Client: Which surface of the small ribosomal subunit protein eS6 does this antibody Fv cover?

Target: MAFKVVISDKEKSVQMEVDPSESRGLIGLTIGDEFDGSIIGLSGYKLKITGGSDKNGFPMKKTVPGARRIRSLVSGGVGYKPRRDGERRRKTFRGNTISDDIVQINTVVIEKGEKPLEELLGADEE

Starting Fv: VH: QVQLVQSGAEVKKPGSSVKVSCKASGGDFVLRGHHWVRQAPGQGLEWIGRINLYYDSLNYNQKFKGRATITADKSTSTAYMELSSLRSEDTAVYYCARTTFRYSSLGRYWGQGTLVTVSS VL: QIQLTQSPSSLSASVGDRVTITCSASSSINFLYWYQQKPGKAPKAWIYYANQLVSGVPSRFSGSGSGTDYTLTISSLQPEDFATYYCQQADSEEWTFGGGTKVEIK

In silico complex, binder last:
């Protein structure tokens, strides 16, 4: 099982694959959890999980516990403005806990390490 | 600049062993995955296994388990693959491949290949 | 172990033709990679994440797909595209390659 991790630092973001041998270290974490960047080879960094998506492209929702999918009626929010008062739409969300069905994990830098992310990730890969 | 330089071609008899080396320059040897892939004449690519020293991971294709041994020496930045109990069907070009930190599942850099010929 | 089946195993096409190569996985995978290999040379990384070109790959190449079914397309075949193309997956800790598709120019 492999994850794509998106790491945001202010207005910049980078992405990386998590080595399959270490992807188990992310299992069970939830949106809002902070973790030591050394788990994914970013020694000295501290990261916070802000979201993600599953194999079917459904976004993780912080307020939904666990690894399940739910359909919920929404009256507004991300990507939806009701056209009239009281209008709702059903949207499918994935719960807030990372498991084997997650493909992408979004994170932000909470504490920087000594080396810039671009140096660690090998910016000359372009 | 990442370069992978492999040891030279070898001719071996059935039942013997071969150890192929892959010296890496550039990049962080410990943080990268080092993979071994072979290709028999006229055939496709076949994964043998990998080592990653940072995660202490060592994995083999089940086809080669018991015969293949992958090691690495971080002081010389050299990965090794040893194949024992050689048979004629082990005749192939053996490649080392290295991942990058960003793309840990992609063979981004490849050695030049080492031809191993097994014949009586 | 996830198996990858490439089709066709070989094809012949003319310069300027549109060429499509398929790769089917035995079970759903997250990430698929493509390599180009010319005779006597090591494989070259070509496409990552199913659809993103490695730096230096001409824009006539594209990839698509998800789950179990993936394609590599060359929109207008050029003489330098004569090669064998391999798909690869690494969702498990093991790499698996497709059998390859040899592209020959008429």
């Amino acid at each position: 099982m492999a994850f794509k991790v998106v790491i945001s630092d202010k207005e910049k973001s980078v992405q990386m694959e998590v080595d399959p041998s270490e992807s188990r270290g992310l299992i069970g974490l939830t949106i809002g959890d902070e973790f030591d960047g050394s788990i994914i080879g970013l020694s000295g960094y501290k990261l916070k999980i802000t979201g993600g998506s599953d194999k079917n492209g459904f976004p993780m929702k912080k307020t939904v516990p666990g690894a399940r999918r739910i359909r919920s009626l929404v009256s507004g929010g991300v990507g939806y403005k009701p056209r009239r008062d009281g209008e709702r739409r059903r949207k499918t969300f994935r719960g807030n806990t990372i498991s084997d069905d997650i493909v992408q994990i979004n994170t932000v830098v909470i504490e920087k390490g000594e080396k810039p992310l671009e140096e660690l990730l090998g910016a000359d890969e372009e | 600049q990442v370069q992978l330089v492999q040891s030279g071609a070898e001719v071996k008899k059935p039942g013997s062993s071969v150890k192929v080396s892959c010296k890496a320059s550039g990049g962080d040897f410990v943080l990268r995955g080092h993979h071994w892939v072979r290709q028999a004449p006229g055939q496709g690519l076949e994964w043998i296994g990998r080592i990653n020293l940072y995660y202490d991971s060592l994995n083999y294709n089940q086809k080669f388990k018991g015969r293949a041994t992958i090691t690495a020496d971080k002081s010389t930045s050299t990965a090794y693959m040893e194949l024992s109990s050689l048979r004629s069907e082990d005749t192939a070009v053996y490649y080392c491949a290295r991942t990058t930190f960003r793309y840990s599942s992609l063979g981004r850099y490849w050695g030049q290949g080492t031809l191993v010929t097994v014949s009586s | 172990q996830i198996q990858l089946t490439q089709s066709p195993s070989s094809l012949s096409a003319s310069v300027g033709d549109r060429v499509t190569i398929t790769c089917s996985a035995s079970s759903s995978i997250n990430f698929l990679y493509w390599y180009q290999q010319k005779p006597g040379k090591a494989p070259k990384a070509w496409i990552y994440y199913a659809n993103q070109l490695v730096s230096g790959v001409p824009s006539r190449f594209s990839g698509s797909g998800s789950g179990t079914d993936y394609t590599l397309t060359i929109s207008s075949l050029q003489p330098e595209d004569f090669a064998t193309y391999y798909c690869q997956q690494a969702d498990s800790e093991e790499w698996t390659f497709g059998g390859g598709t040899k592209v020959e120019i008429k």

Consultant: It covers the target's N-terminus, an acidic stretch from Glu17 to Glu22, and a hydrophobic patch around Met16 and Leu121. The structures and binding effects are predictions, not measurements, and may be mistaken. Binder residues carry HC or LC, for heavy or light chain, and unlabelled residues are the target's. Numbering is sequential along each chain.

Client: What does the first round, HC Tyr55 to Phe in CDR-H2, give?

Consultant: A better predicted binder, so the mutation stays. Without its hydroxyl, the ring still lies against Glu22 but trades Asp19 for Ile40, a plausible partner for a nonpolar group. Nearby, HC Asn52 gains a hydrogen bond to Glu22.

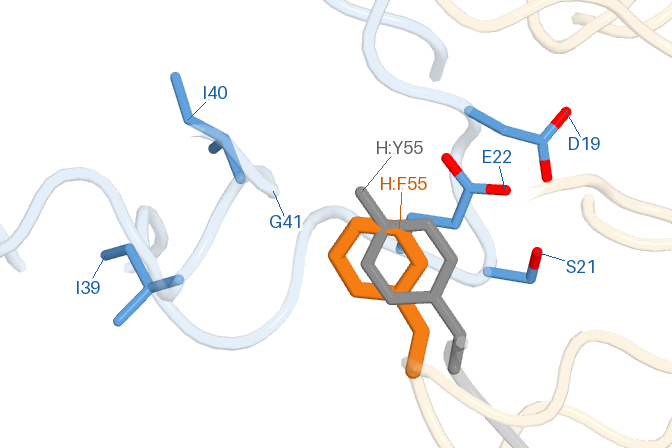
HC Tyr55 (gray) to Phe (orange), with target Asp19, Glu22 and Ile40 in blue. In every panel, a dashed line is a polar contact in that particular model; the text goes by what most predictions agree on, which may be fewer bonds.

Client: Next, HC Phe101 to Leu, HC Gly107 to Leu and LC Asn30 to Phe?

Consultant: This is a slightly better predicted binder, and all three carry forward. In CDR-H3, HC Leu101 keeps Met16, Gly41 and Leu121 but loses Leu42 and Leu120, while HC Leu107 makes no lasting contact. LC Phe30 keeps Val103 and loses Lys55. These contacts don't explain the gain.

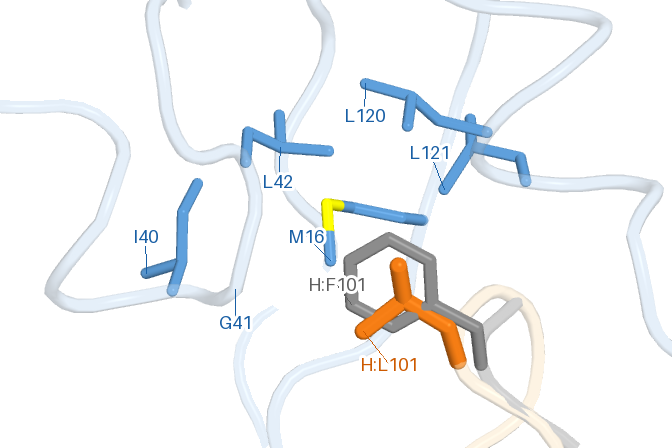
HC Phe101 to Leu, beside target Met16, Leu120 and Leu121.

Client: What about HC His34 to Asn with HC Leu101 back to Phe?

Consultant: Predicted binding is about level, so neither is kept. The ring regains Leu42 and Leu120, while HC position 34 has no stable contact either way. Covering more of the hydrophobic patch brings no evident benefit here.

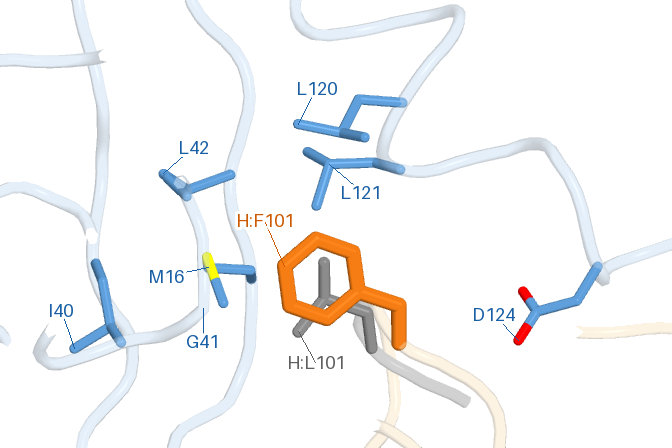
HC Leu101 to Phe, near target Met16, Leu42 and Leu120.

Client: And HC Gly27 to His, HC Phe55 to Arg and HC Leu101 to Phe?

Consultant: That makes a far poorer predicted binder. HC His27 reaches Ala123, and HC Phe101 repeats its previous contacts. HC Arg55 hydrogen-bonds to the Ile39 backbone but leaves Ile40. Losing that aromatic packing may hurt, though this round doesn't isolate it.

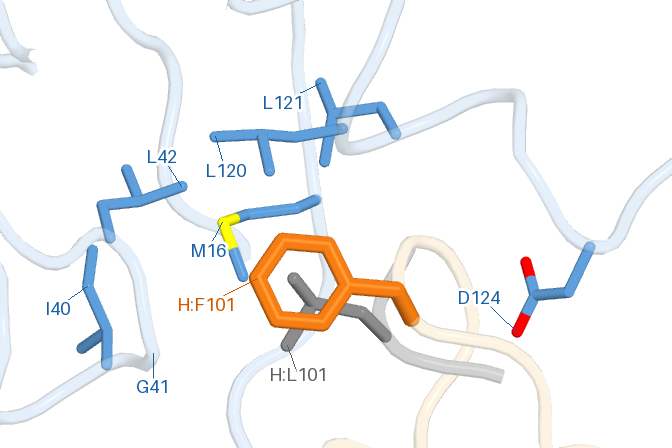
HC Leu101 to Phe, with target Met16, Leu121 and Asp124.

Client: How do HC Arg32 to Lys, HC Thr99 to Asn and HC Ser105 to Lys fare?

Consultant: The result is a comparable predicted binder and isn't adopted. HC Lys105 adds a salt bridge to Asp19 but loses serine's side-chain hydrogen bond to Glu17, perhaps an even trade. HC Lys32 still pairs with Asp124, which HC position 99 only grazes before and after.

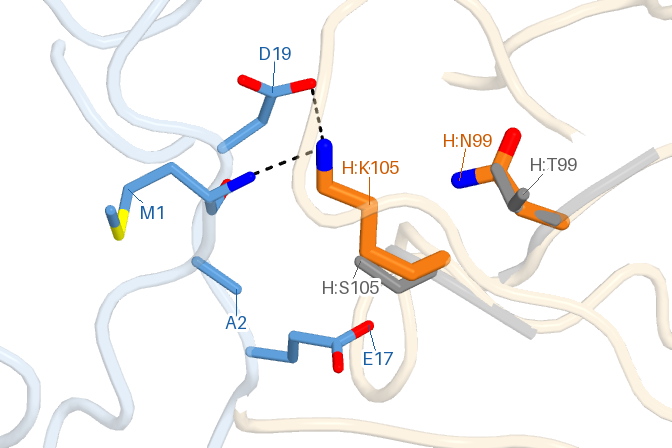
HC Ser105 to Lys and HC Thr99 to Asn, with target Glu17 and Asp19.

Client: Suppose LC Phe30 returns to Asn by itself?

Consultant: It is neither a better nor a poorer predicted binder, so Phe remains. Both side chains rest on Val103, suggesting this CDR-L1 position needs no ring.

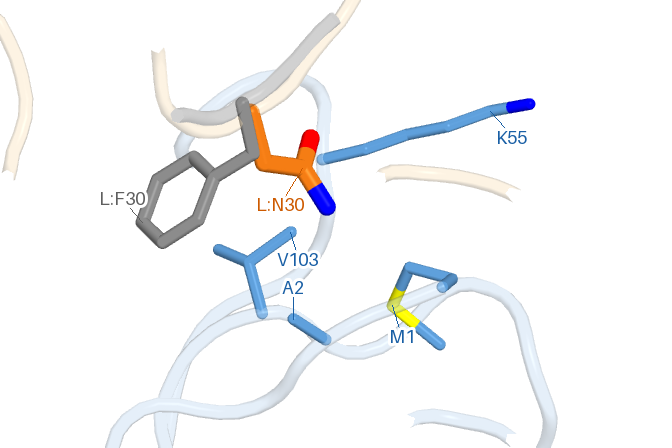
LC Phe30 to Asn, near target Lys55 and Val103.

Client: What comes of HC Leu31 to Ser with LC Trp95 to Pro?

Consultant: A better predicted binder, which becomes the best design so far. The old side chains only skim Gly41 and Asp19, respectively, and the new ones make no consistent contact. Elsewhere, hydrogen bonds form from HC Ser57 to Ser21, HC Ser105 to Asp19, and the HC Leu101 backbone to Asp124. Removing bulk may let the loops settle, but neither mutation can be credited alone.

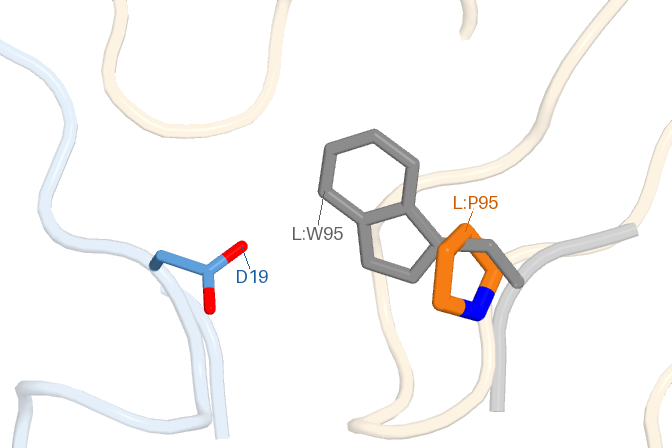
LC Trp95 to Pro, with target Asp19.

Client: Then HC Phe55 to Lys, LC Phe30 to Glu and LC Ser92 to Leu?

Consultant: Together they give a much poorer predicted binder. LC Glu30 still meets Val103 and LC Leu92 picks up Met1, but HC Lys55 loses Ile40, and neighbouring hydrogen bonds to Glu22 and Ser38 disappear. A flexible, charged replacement for the HC Phe55 ring is again a suspect.

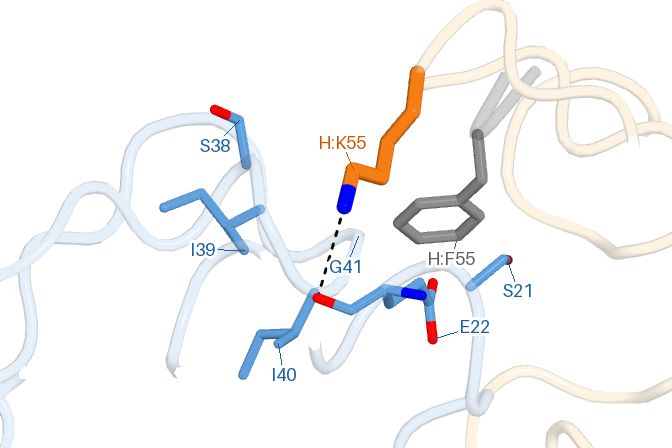
HC Phe55 to Lys, beside target Glu22, Ser38 and Ile40.

Client: In CDR-L3, what about LC Ala90 to Val and LC Glu93 to Asp?

Consultant: The pair yields a poorer predicted binder. LC position 90 stays marginal. LC Glu93 lies against Pro20 and Ser21, whereas the shorter Asp hydrogen-bonds to the Ser21 backbone. HC Arg50 and HC Ser57 lose their bonds to Ser21, which may be the cost.

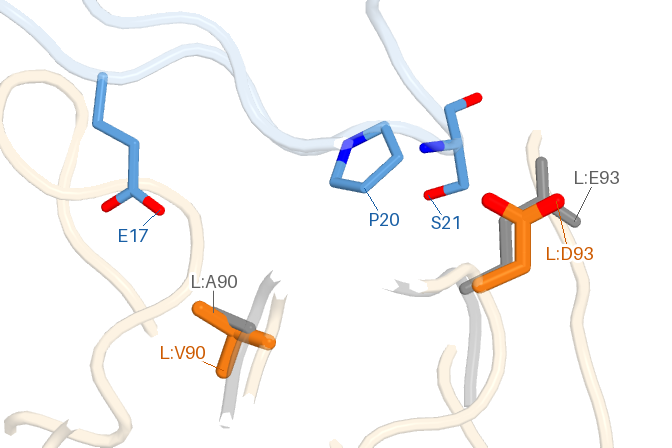
LC Glu93 to Asp and LC Ala90 to Val, with target Pro20 and Ser21.

Client: And restoring HC Phe55 to Tyr and LC Phe30 to Asn?

Consultant: Predicted binding hardly moves, and the best design so far stands. HC Tyr55 exchanges Ile40 packing for hydrogen bonds to the Ile39 and Gly41 backbones, while LC Asn30 retains Val103.

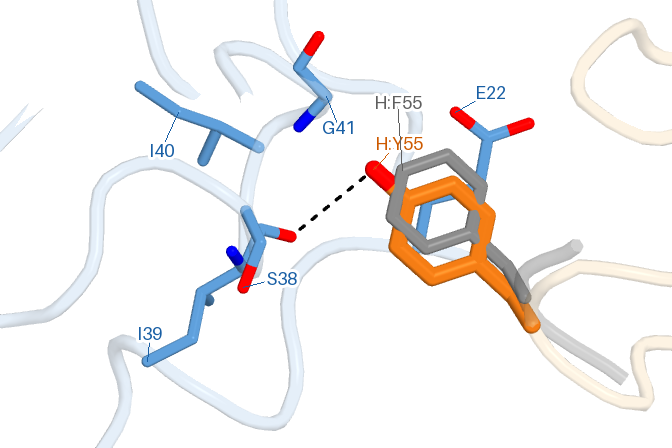
HC Phe55 to Tyr, near target Ile39, Ile40 and Gly41.

Client: What does HC Asn52 to Arg do?

Consultant: It leaves a poorer predicted binder. The hydrogen bond to Glu22 becomes a salt bridge, but bonds to Ser21 vanish, as does the HC Arg98 bridge to Asp124. The longer side chain probably disturbs its neighbours.

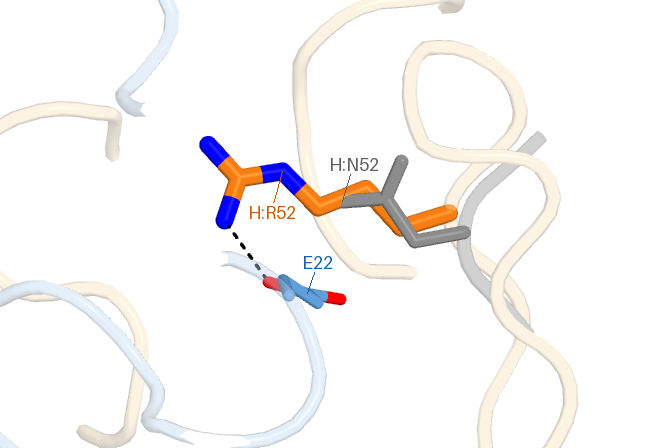
HC Asn52 to Arg, with target Glu22.

Client: How about HC Asp28 to Lys, HC Arg32 to Tyr and HC Ser104 to Ile?

Consultant: This design is a far poorer predicted binder, and it sits differently on the target. HC Lys28 hardly reaches the surface. HC Tyr32 gives up the Asp124 salt bridge for contact with Glu125, and HC Ile104 replaces serine's hydrogen bonds to the Glu17 and Asp19 backbones with packing. Either polar loss could matter.

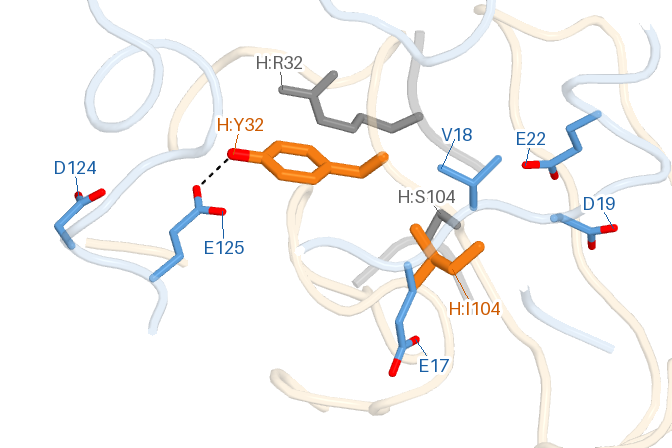
HC Ser104 to Ile and HC Arg32 to Tyr, with target Glu17, Asp19, Asp124 and Glu125.

Client: And HC Arg32 to Lys alone, in CDR-H1?

Consultant: A poorer predicted binder results. Lys preserves the packing and salt bridge with Asp124, but HC Leu101 loses its bond there and HC Arg102 loses Glu118. The effect seems indirect and dependent on context, since the earlier combination containing it is neutral.

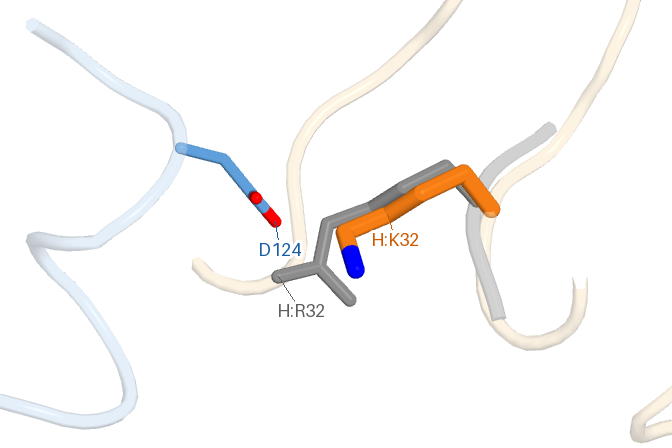
HC Arg32 to Lys, beside target Asp124.

Client: What follows from HC Ser104 to His, LC Asp91 to Trp and LC Ser92 to Phe?

Consultant: They make a poorer predicted binder. Both LC positions go from glancing contact to resting on Met1. HC His104 holds Glu17 but loses the bond to Asp19, and CDR-H2 loses bonds to Ser21 and Glu22. The added bulk may unsettle this polar network.

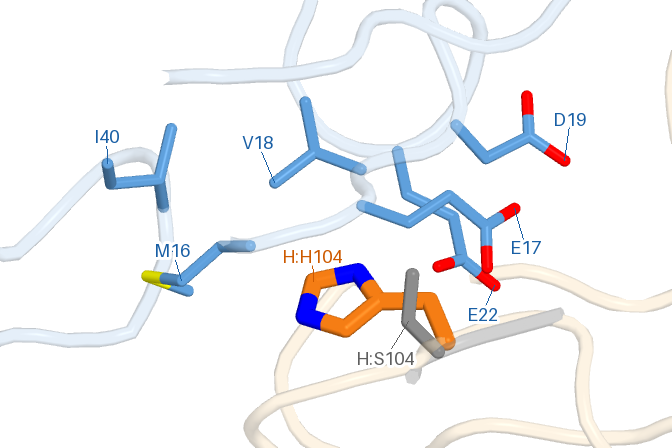
HC Ser104 to His, near target Glu17, Val18 and Asp19.

Client: What if HC Phe55 to Tyr is the only mutation?

Consultant: It is an essentially equal predicted binder, so Phe stays. Backbone hydrogen bonds to Ile39 and Gly41 may offset leaving Ile40. The starting Tyr lacks those bonds, which could explain why the first round differs.

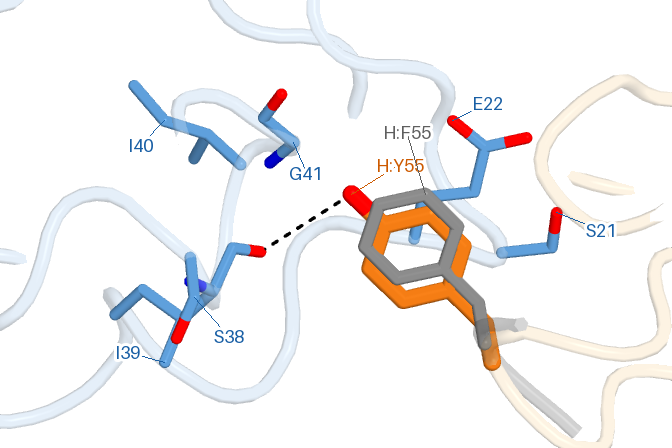
HC Phe55 to Tyr, with target Glu22, Ile39 and Gly41.

Client: And HC Asn59 to Leu, HC Arg102 to His and HC Tyr103 to Arg?

Consultant: That is a much poorer predicted binder. HC positions 59 and 103 have little contact either way. HC His102 keeps the backbone pairing with Glu17 but loses arginine's salt bridges to Glu118 and Glu125. Being shorter and mostly neutral, it is the likeliest cause, though untested alone.

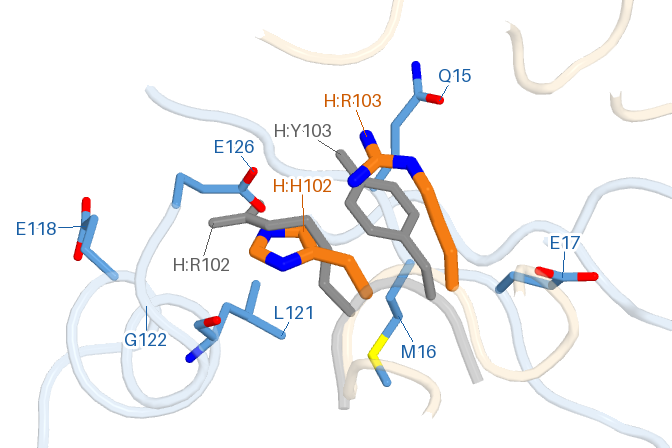
HC Arg102 to His and HC Tyr103 to Arg, with target Glu17, Glu118 and Leu121.

Client: Which design is best overall?

Consultant: The one from round seven, a far better predicted binder than the start, with a confidently modelled interface. It carries HC Leu31 to Ser, HC Tyr55 to Phe, HC Phe101 to Leu, HC Gly107 to Leu, LC Asn30 to Phe and LC Trp95 to Pro.

Final Fv: VH: QVQLVQSGAEVKKPGSSVKVSCKASGGDFVSRGHHWVRQAPGQGLEWIGRINLYFDSLNYNQKFKGRATITADKSTSTAYMELSSLRSEDTAVYYCARTTLRYSSLLRYWGQGTLVTVSS VL: QIQLTQSPSSLSASVGDRVTITCSASSSIFFLYWYQQKPGKAPKAWIYYANQLVSGVPSRFSGSGSGTDYTLTISSLQPEDFATYYCQQADSEEPTFGGGTKVEIK

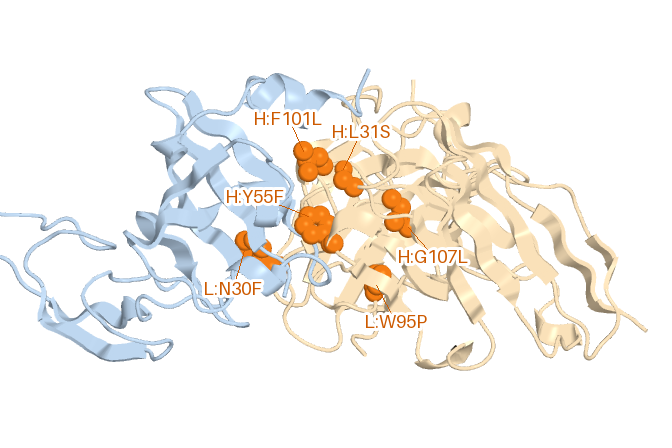
The final complex, target pale blue and binder pale orange, with side chains changed from the start as orange spheres.

Client: So what does this target want from a binder?

Consultant: The predictions favor arginine at HC 32, HC 98 and HC 102 facing the acidic C-terminal region, and at HC 50 facing Asp19. Along Glu17 to Glu22, they favor small hydrogen-bonding side chains: HC Asn52, HC Ser57, HC Ser104 and HC Ser105. Leu or Phe at HC 101 suits the Met16 patch, and Phe or Tyr suits HC 55. LC Phe31 covers the N-terminus, and LC Glu93 lies over Pro20 and Ser21. HC Ser31 and LC Pro95 are favored as a pair.

They argue against replacing HC Arg32 or putting Arg at HC 52. From combined mutations only, they also disfavor positive charge at HC 55, bulk at HC 104 and losing HC Arg102. A new contact seldom seems to pay when it disrupts the hydrogen bonds around Ser21 and Glu22.